Q: The target is the SRCR domain of human enteropeptidase: VRFFNGTTNNNGLVRFRIQSIWHTACAENWTTQISNDVCQLLGLGSGNSSKPIFPTDGGPFVKLNTAPDGHLILTPSQQCLQDSLIRLQCNHKS

The starting design is a 63-residue minibinder: MPPPTYVLIPEEPYEEPYVDENGENRWLLVQPVWVVDENGNYSHYFYRRPLSAELERERARRQ

This is the structural model for those sequences.
Amino acid sequence: VRFFNGTTNNNGLVRFRIQSIWHTACAENWTTQISNDVCQLLGLGSGNSSKPIFPTDGGPFVKLNTAPDGHLILTPSQQCLQDSLIRLQCNHKS
Amino acid sequence: MPPPTYVLIPEEPYEEPYVDENGENRWLLVQPVWVVDENGNYSHYFYRRPLSAELERERARRQ
């Protein structure tokens, strides 16, 4: 997991590597829990804010959800709902 | 037809020593992560980044 197109190292579009290909996260079903989990993976504390944005890139994409046991579920997709990507900001900087 | 889903499973992060470009001993935070599909196919990633200044101070205090 990494940030892309951010202003500092604690914000931006969220990308996940799946089968050696970086996928950009869709805004669909994004929750505060997902923000917190992603920021923890990055070592940047908890999630501060997140906002849907209009994409400038054509994919590939990934939809996020949370399993009942709390693990993140990734579903590759060719398109995001309403063409919306997620911009995430974490509370801490590295 | 339906795209497979993947479960992201983080492991406990750990610290890894390295020597930086100035020859100084530093620490990396290493975050292991598994990405697992429904068929049991695994991909293992290791995200490395400089240990935060706060964590380096905590580590130095325990040394």

How does it sit on the target?

A: The structures and outcomes described here are computed, not measured, so real binding may differ. The binder's first strand pairs with a target strand, Tyr6 and Leu8 making backbone hydrogen bonds to target Leu74 and Leu72. Gln31, on the binder's third strand, rests against target Leu41. On its fourth, Tyr45, Tyr47 and Arg49 hydrogen-bond to the backbones of target Arg17, Val1 and Leu42, respectively. This is the working design until a trial improves on it.

Q: The first trial combines V7F and Q31M. Val7 lies against target His71, and Gln31 against target Leu41. Is the pair likely to make the binder stickier?

A: No, likely less sticky. The variant has no reliable placement on the target. The ring may crowd the paired strands, but either mutation could be responsible.

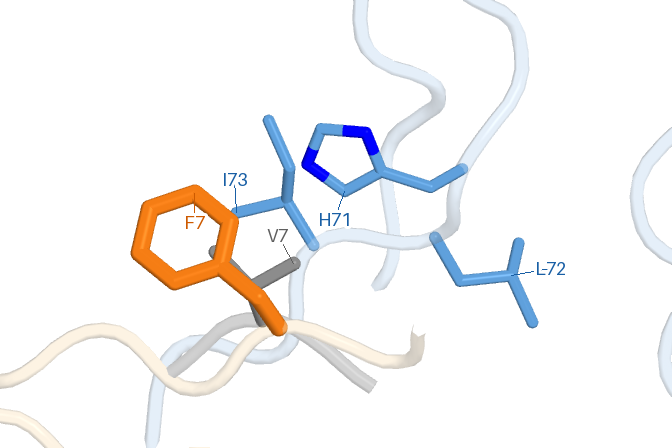
V7F beside target His71, Leu72 and Ile73, with the old side chain gray, the new one orange and target residues blue. In every panel, a dashed line is a polar contact in that particular model; the description keeps to bonds found in a majority of the models.

Q: Binder Pro10, on the first strand, also touches target Leu41. With P10W, would the complex be more or less stable?

A: Less stable, by prediction, with no clear binding position. Tryptophan may be too bulky here, or proline's rigidity may help shape the strand.

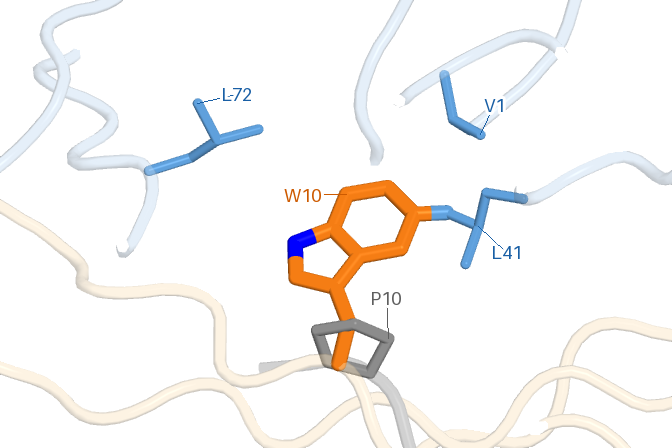
P10W with target Val1, Leu41 and Leu72.

Q: I'm considering ordering V35D. Val35, on the third strand, grazes target Arg17. Does the variant bind better or worse?

A: Worse; predicted binding drops. Aspartate could in principle pair with arginine, but no dependable arrangement emerges. Perhaps a charge is costly to bury here, and aspartate generally suits strands poorly.

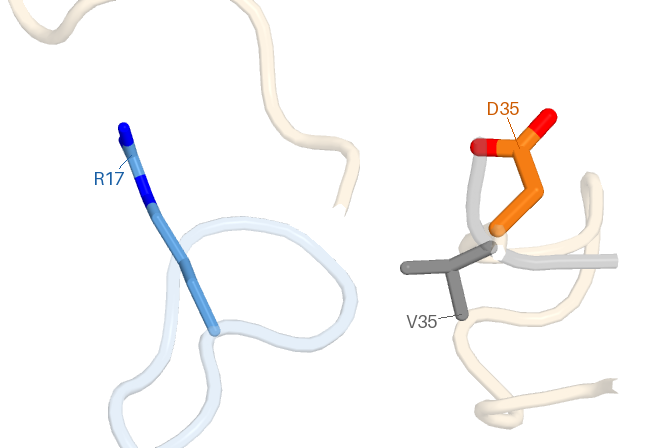
V35D near target Arg17.

Q: Binder Thr5 touches target Thr75, and binder Leu28 has no lasting contact. Binder Arg49 meets target Leu42, Leu44 and Ser94. Are T5S, L28E and R49L together likely to add stickiness?

A: No, they likely reduce it, and the docking becomes uncertain. Leucine cannot replace arginine's side-chain hydrogen bonds, a plausible cost that this trial does not isolate.

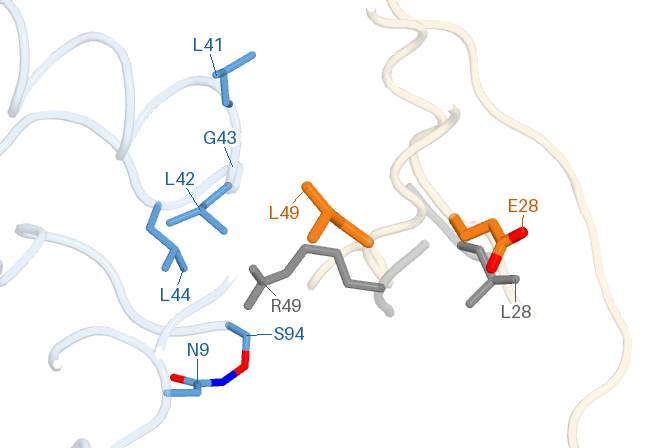
R49L and L28E with target Asn9, Leu41 through Leu44, and Ser94.

Q: Binder Pro4 brushes target Leu74 through Pro76, while Tyr6 nestles against target Ile18 and Pro76 and hydrogen-bonds to target Gln19. How would P4F with Y6Q affect stability?

A: The complex is predicted to be less stable, and its geometry is unreliable. Losing the tyrosine ring may loosen that end of the strand pairing, though P4F could contribute.

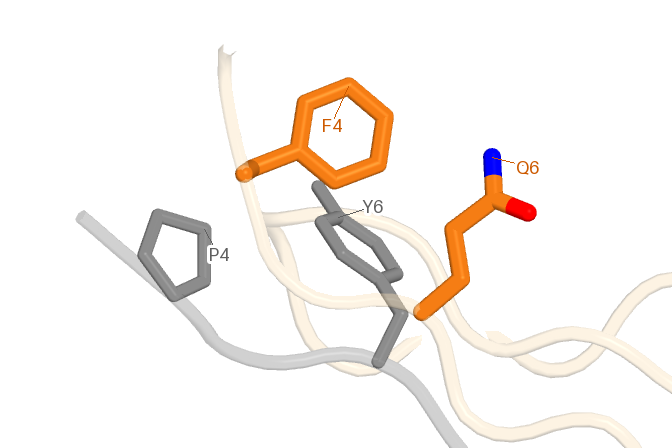
Y6Q and P4F, with the old binder superimposed on the new pose.

Q: Should I expect better or worse binding if I order Q63R? Gln63 ends the binder and has no regular target partner.

A: Neither; predicted binding is about the same. Arg63 finds no partner either. Binder Arg49 shifts a hydrogen bond from target Leu42 to Val1, and the working design stays.

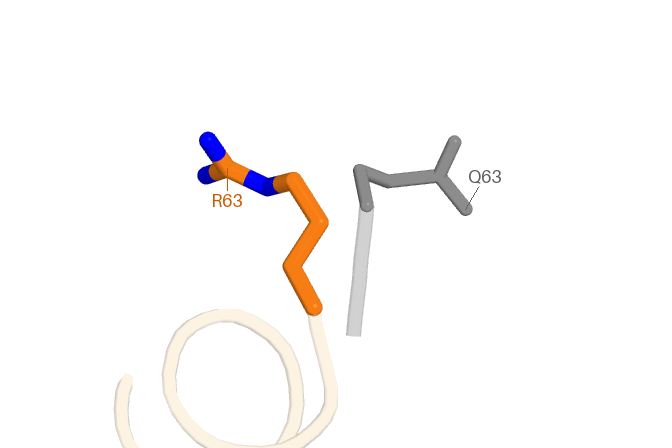
Q63R at the binder's end.

Q: V19T, N25E and S52D alter two strand positions and a loop position, none in steady contact with the target. Is that binder likely to be stickier?

A: No, likely unchanged, so they are left out. Asp52 only skims target Lys93, probably too loosely for the opposite charges to matter. A new hydrogen bond from binder Tyr45 to the backbone of target Ser20 brings no evident benefit.

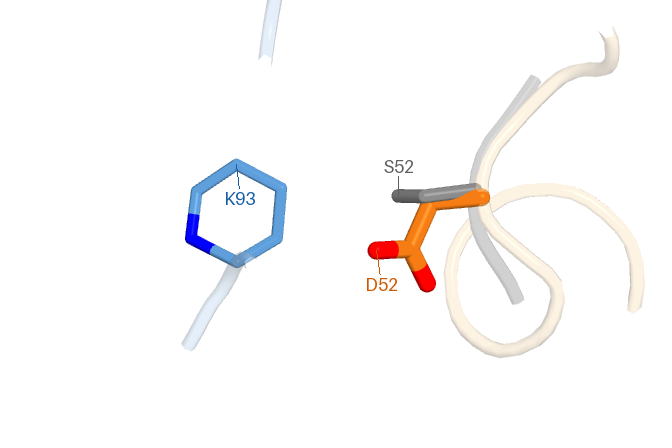
S52D near target Lys93.

Q: If V7T replaced the valine lying against target His71, would the complex be more or less stable?

A: About equally stable in the prediction, so Val7 stays. Threonine keeps that contact, probably because it shares valine's branched, strand-friendly shape. Contacts elsewhere are both gained and lost.

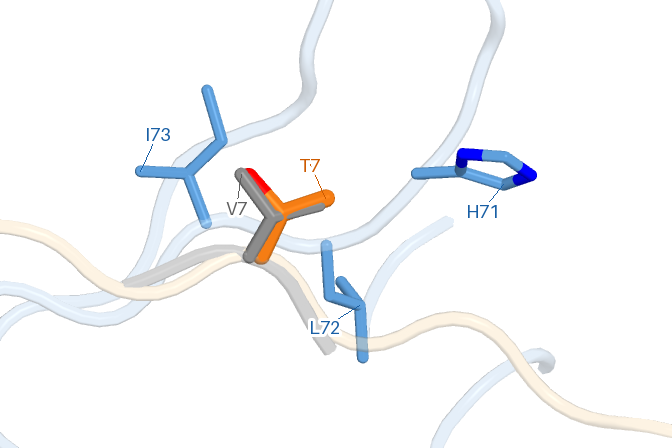
V7T beside target His71, Leu72 and Ile73.

Q: What about ordering M1G with V33Y? Binder Met1 has no consistent contact, and Val33, on the third strand, just reaches target Leu41.

A: Predicted binding improves, and both enter the working design. Tyr33 lies against target Val1 and Leu41 and hydrogen-bonds to the Val1 backbone. Gly1 finds no partner, so tyrosine's reach and hydroxyl are the likelier explanation, although neither mutation is tested alone.

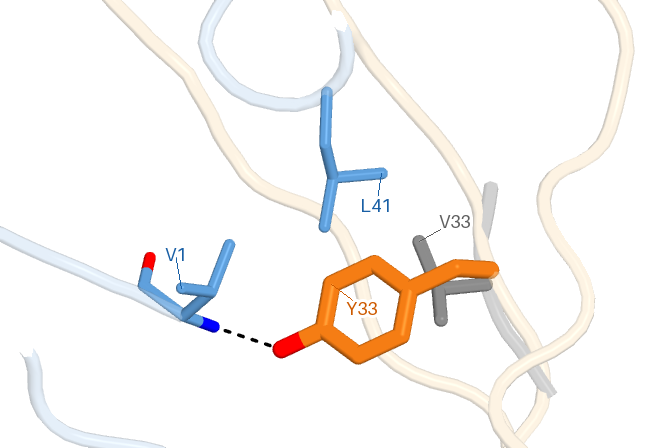
V33Y with target Val1 and Leu41.

Q: Binder Arg49 now hydrogen-bonds to the backbones of target Leu42 and Gly43 and touches target Leu44 and Ser94. Is R49Y likely to be stickier?

A: No, likely unchanged, and Arg49 remains. Tyrosine contacts target Val1 and Leu42 and hydrogen-bonds to the Val1 backbone, apparently trading one workable set of interactions for another.

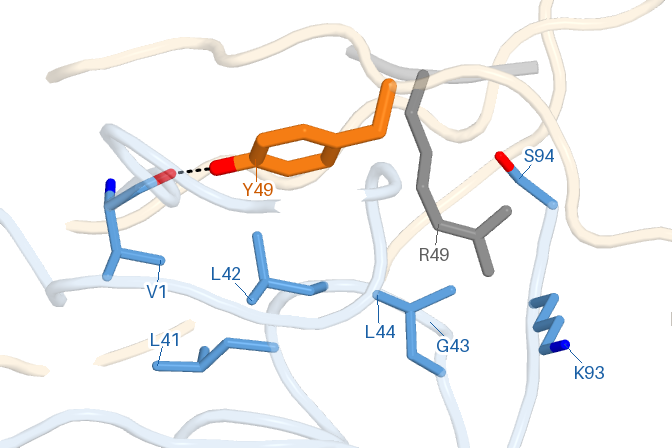
R49Y among target Val1, Leu41 through Leu44, Lys93 and Ser94.

Q: Ser43, on the binder's fourth strand, makes no sustained contact. Would S43E leave the complex more or less stable?

A: More stable, as modelled, and it is carried forward. Glu43 rests against target Gln19 and hydrogen-bonds to its backbone. The longer side chain seems to span a gap that serine cannot.

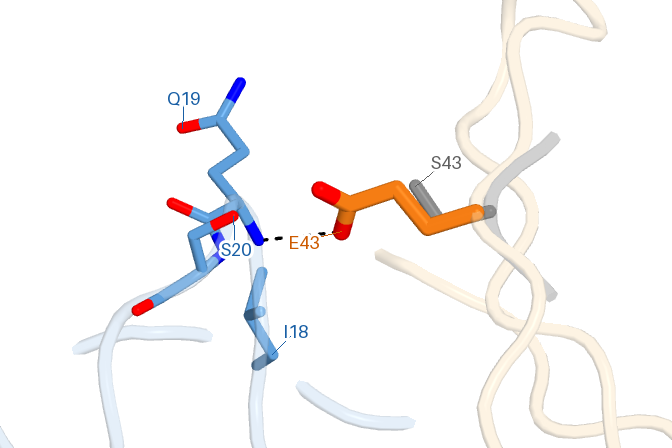
S43E beside target Ile18, Gln19 and Ser20.

Q: Suppose I order V7T, L29F and V35L together. Val7 touches target His71, Leu29 brushes target Leu42 and Gly43, and Val35 grazes target Arg17. Better or worse binding?

A: Better, by prediction, and all three are kept. Thr7 contacts target His71 and Ile73, Phe29 settles onto target Leu42 and Gly43, and Leu35 reaches target Ile18 and Leu74. The larger hydrophobic side chains plausibly fill spare room. V7T alone makes little difference in an earlier design, which points toward the other two without separating them.

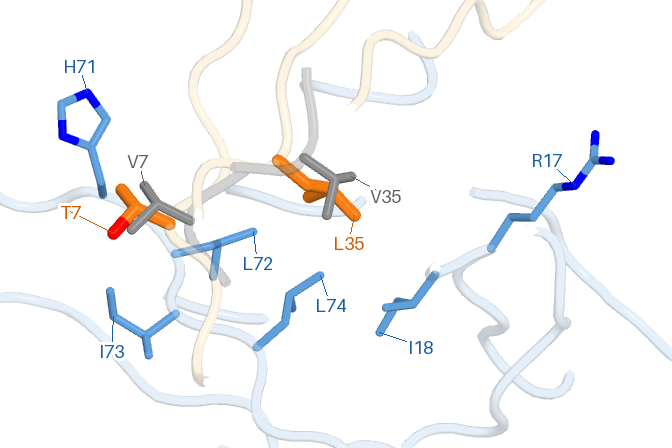
V7T and V35L with target Arg17, Ile18 and His71 through Leu74.

Q: Leu55 sits in the binder's helix without a steady target partner. Is L55E likely to make the binder stickier?

A: Yes, likely stickier, and it joins the working design. Glu55 only grazes target Gly43, and binder Tyr33 loses contact with target Leu41, so the contacts do not explain the gain.

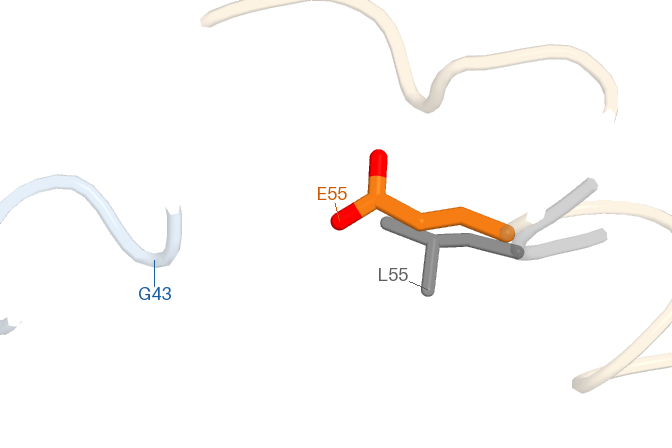
L55E near target Gly43.

Q: V19T, W34Y and A53G change two strand residues and a helix residue, all without persistent target contacts. What happens to the complex's stability?

A: It is expected to be about equal, and none is kept. The new residues also stay off the interface, which probably explains the indifference.

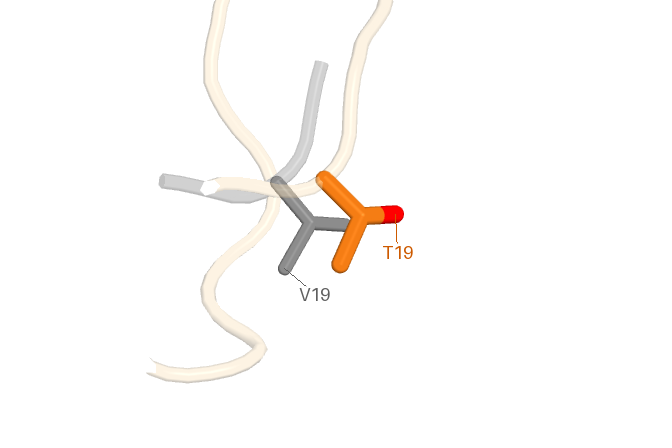
V19T on the binder's second strand.

Q: Binder Glu43 holds the backbone of target Gln19. If I order E43N, should it bind better or worse?

A: Worse; computed binding drops, so Glu43 stays. Asn43 makes no lasting contact, and binder Tyr6 also loses its hydrogen bond to target Gln19. Like serine, asparagine is shorter than glutamate and uncharged, so reach, charge or both may matter.

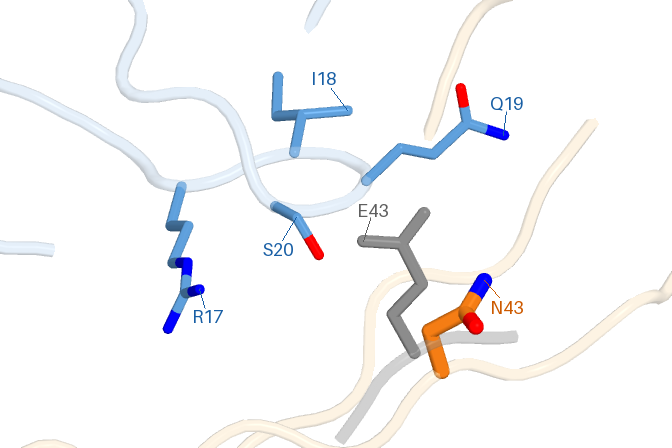
E43N with target Arg17 through Ser20.

Q: Next come T5H, F29I and R49I together. Thr5 touches target Thr75, Phe29 covers target Leu42 and Gly43, and Arg49 hydrogen-bonds to both their backbones. Likely stickier?

A: No, likely far less sticky, and none is adopted. His5 contacts target Ile73 and Thr75, but Ile29 loses touch with the target, and Ile49 meets target Leu42 without hydrogen bonds. A weaker hold around target Gly43 is the probable cause, though the individual effects are unknown.

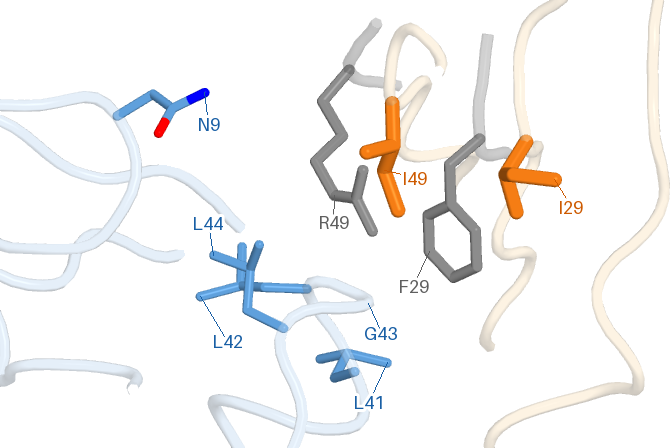
R49I and F29I with target Asn9 and Leu41 through Leu44.

Q: Binder Tyr33 hydrogen-bonds to target Val1, binder Ala53 has no regular contact, and binder Glu55 skims target Gly43. With Y33F, A53G and E55L, would the complex be more or less stable?

A: Far less stable in the prediction, so the working design stands. Phe33 touches target Leu41 but has no hydroxyl for target Val1, and binder Glu43 lets go of target Gln19. The missing hydroxyl may matter, but E55L also undoes a favorable mutation, and glycine can weaken a helix.

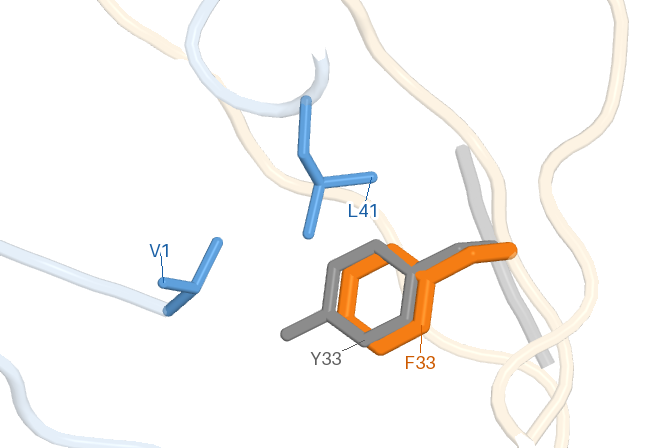
Y33F with target Val1 and Leu41.

Q: I'm weighing an order for F29W, replacing the ring over target Leu42 and Gly43. Better or worse?

A: Neither; expected binding is about the same, and Phe29 stays. Trp29 retains the contact with target Gly43 but not Leu42, while binder Leu35 picks up target Ile18. Either aromatic ring appears to serve.

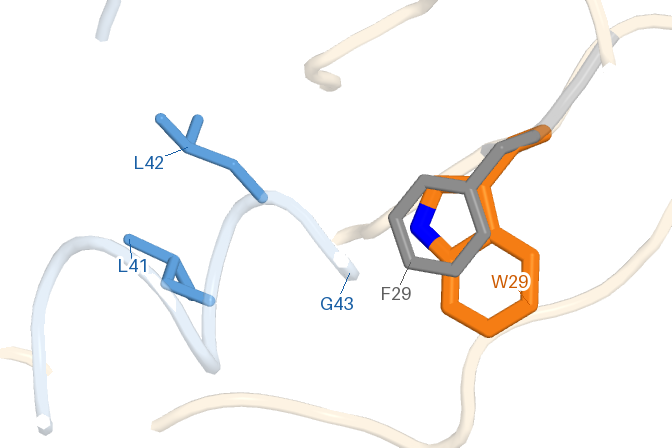
F29W beside target Leu41, Leu42 and Gly43.

Q: Which design comes out best overall?

A: The one carrying M1G, V7T, L29F, V33Y, V35L, S43E and L55E. It is predicted to bind far better than the start, with a confidently modelled interface: GPPPTYTLIPEEPYEEPYVDENGENRWLFVQPYWLVDENGNYEHYFYRRPLSAEEERERARRQ

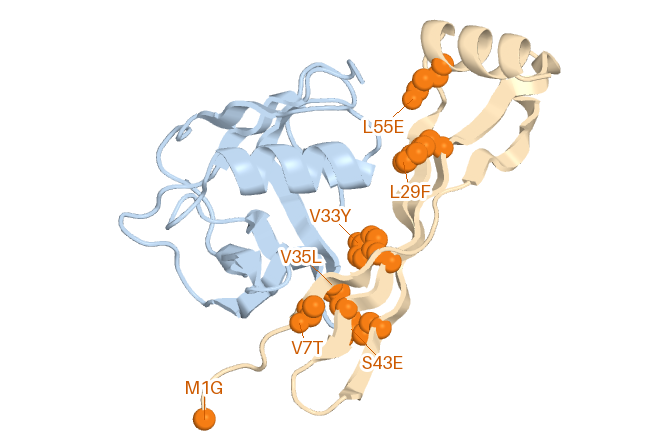
The final complex, with the target pale blue, the binder pale orange and side chains that differ from the start as orange spheres.

Q: What does this target want from a binder?

A: The predictions favor a strand paired with target Leu72 and Leu74. On it, binder Tyr6 lies against target Ile18 and Pro76, binder Leu8 meets the hydrophobic patch around target Phe16, and a small branched residue sits between them.

Across the rest of the binder's sheet, they favor long side chains that hydrogen-bond to the target's backbone: Tyr33 to target Val1, Glu43 to target Gln19, and Arg49 to target Leu42 and Gly43, with tyrosine a comparable option at 49. Binder Tyr45 and Tyr47 add contacts but are never varied. An aromatic at 29 and leucine at 35 appear to supply useful packing, and glutamate is preferred to leucine at 55 for unclear reasons.

The predictions argue against tryptophan at binder position 10, aspartate at 35, and serine or asparagine at 43. More tentatively, because those mutations come in groups, they discourage a bulky ring at 7, losing tyrosine at 6 or 33, and purely aliphatic side chains at 29 or 49.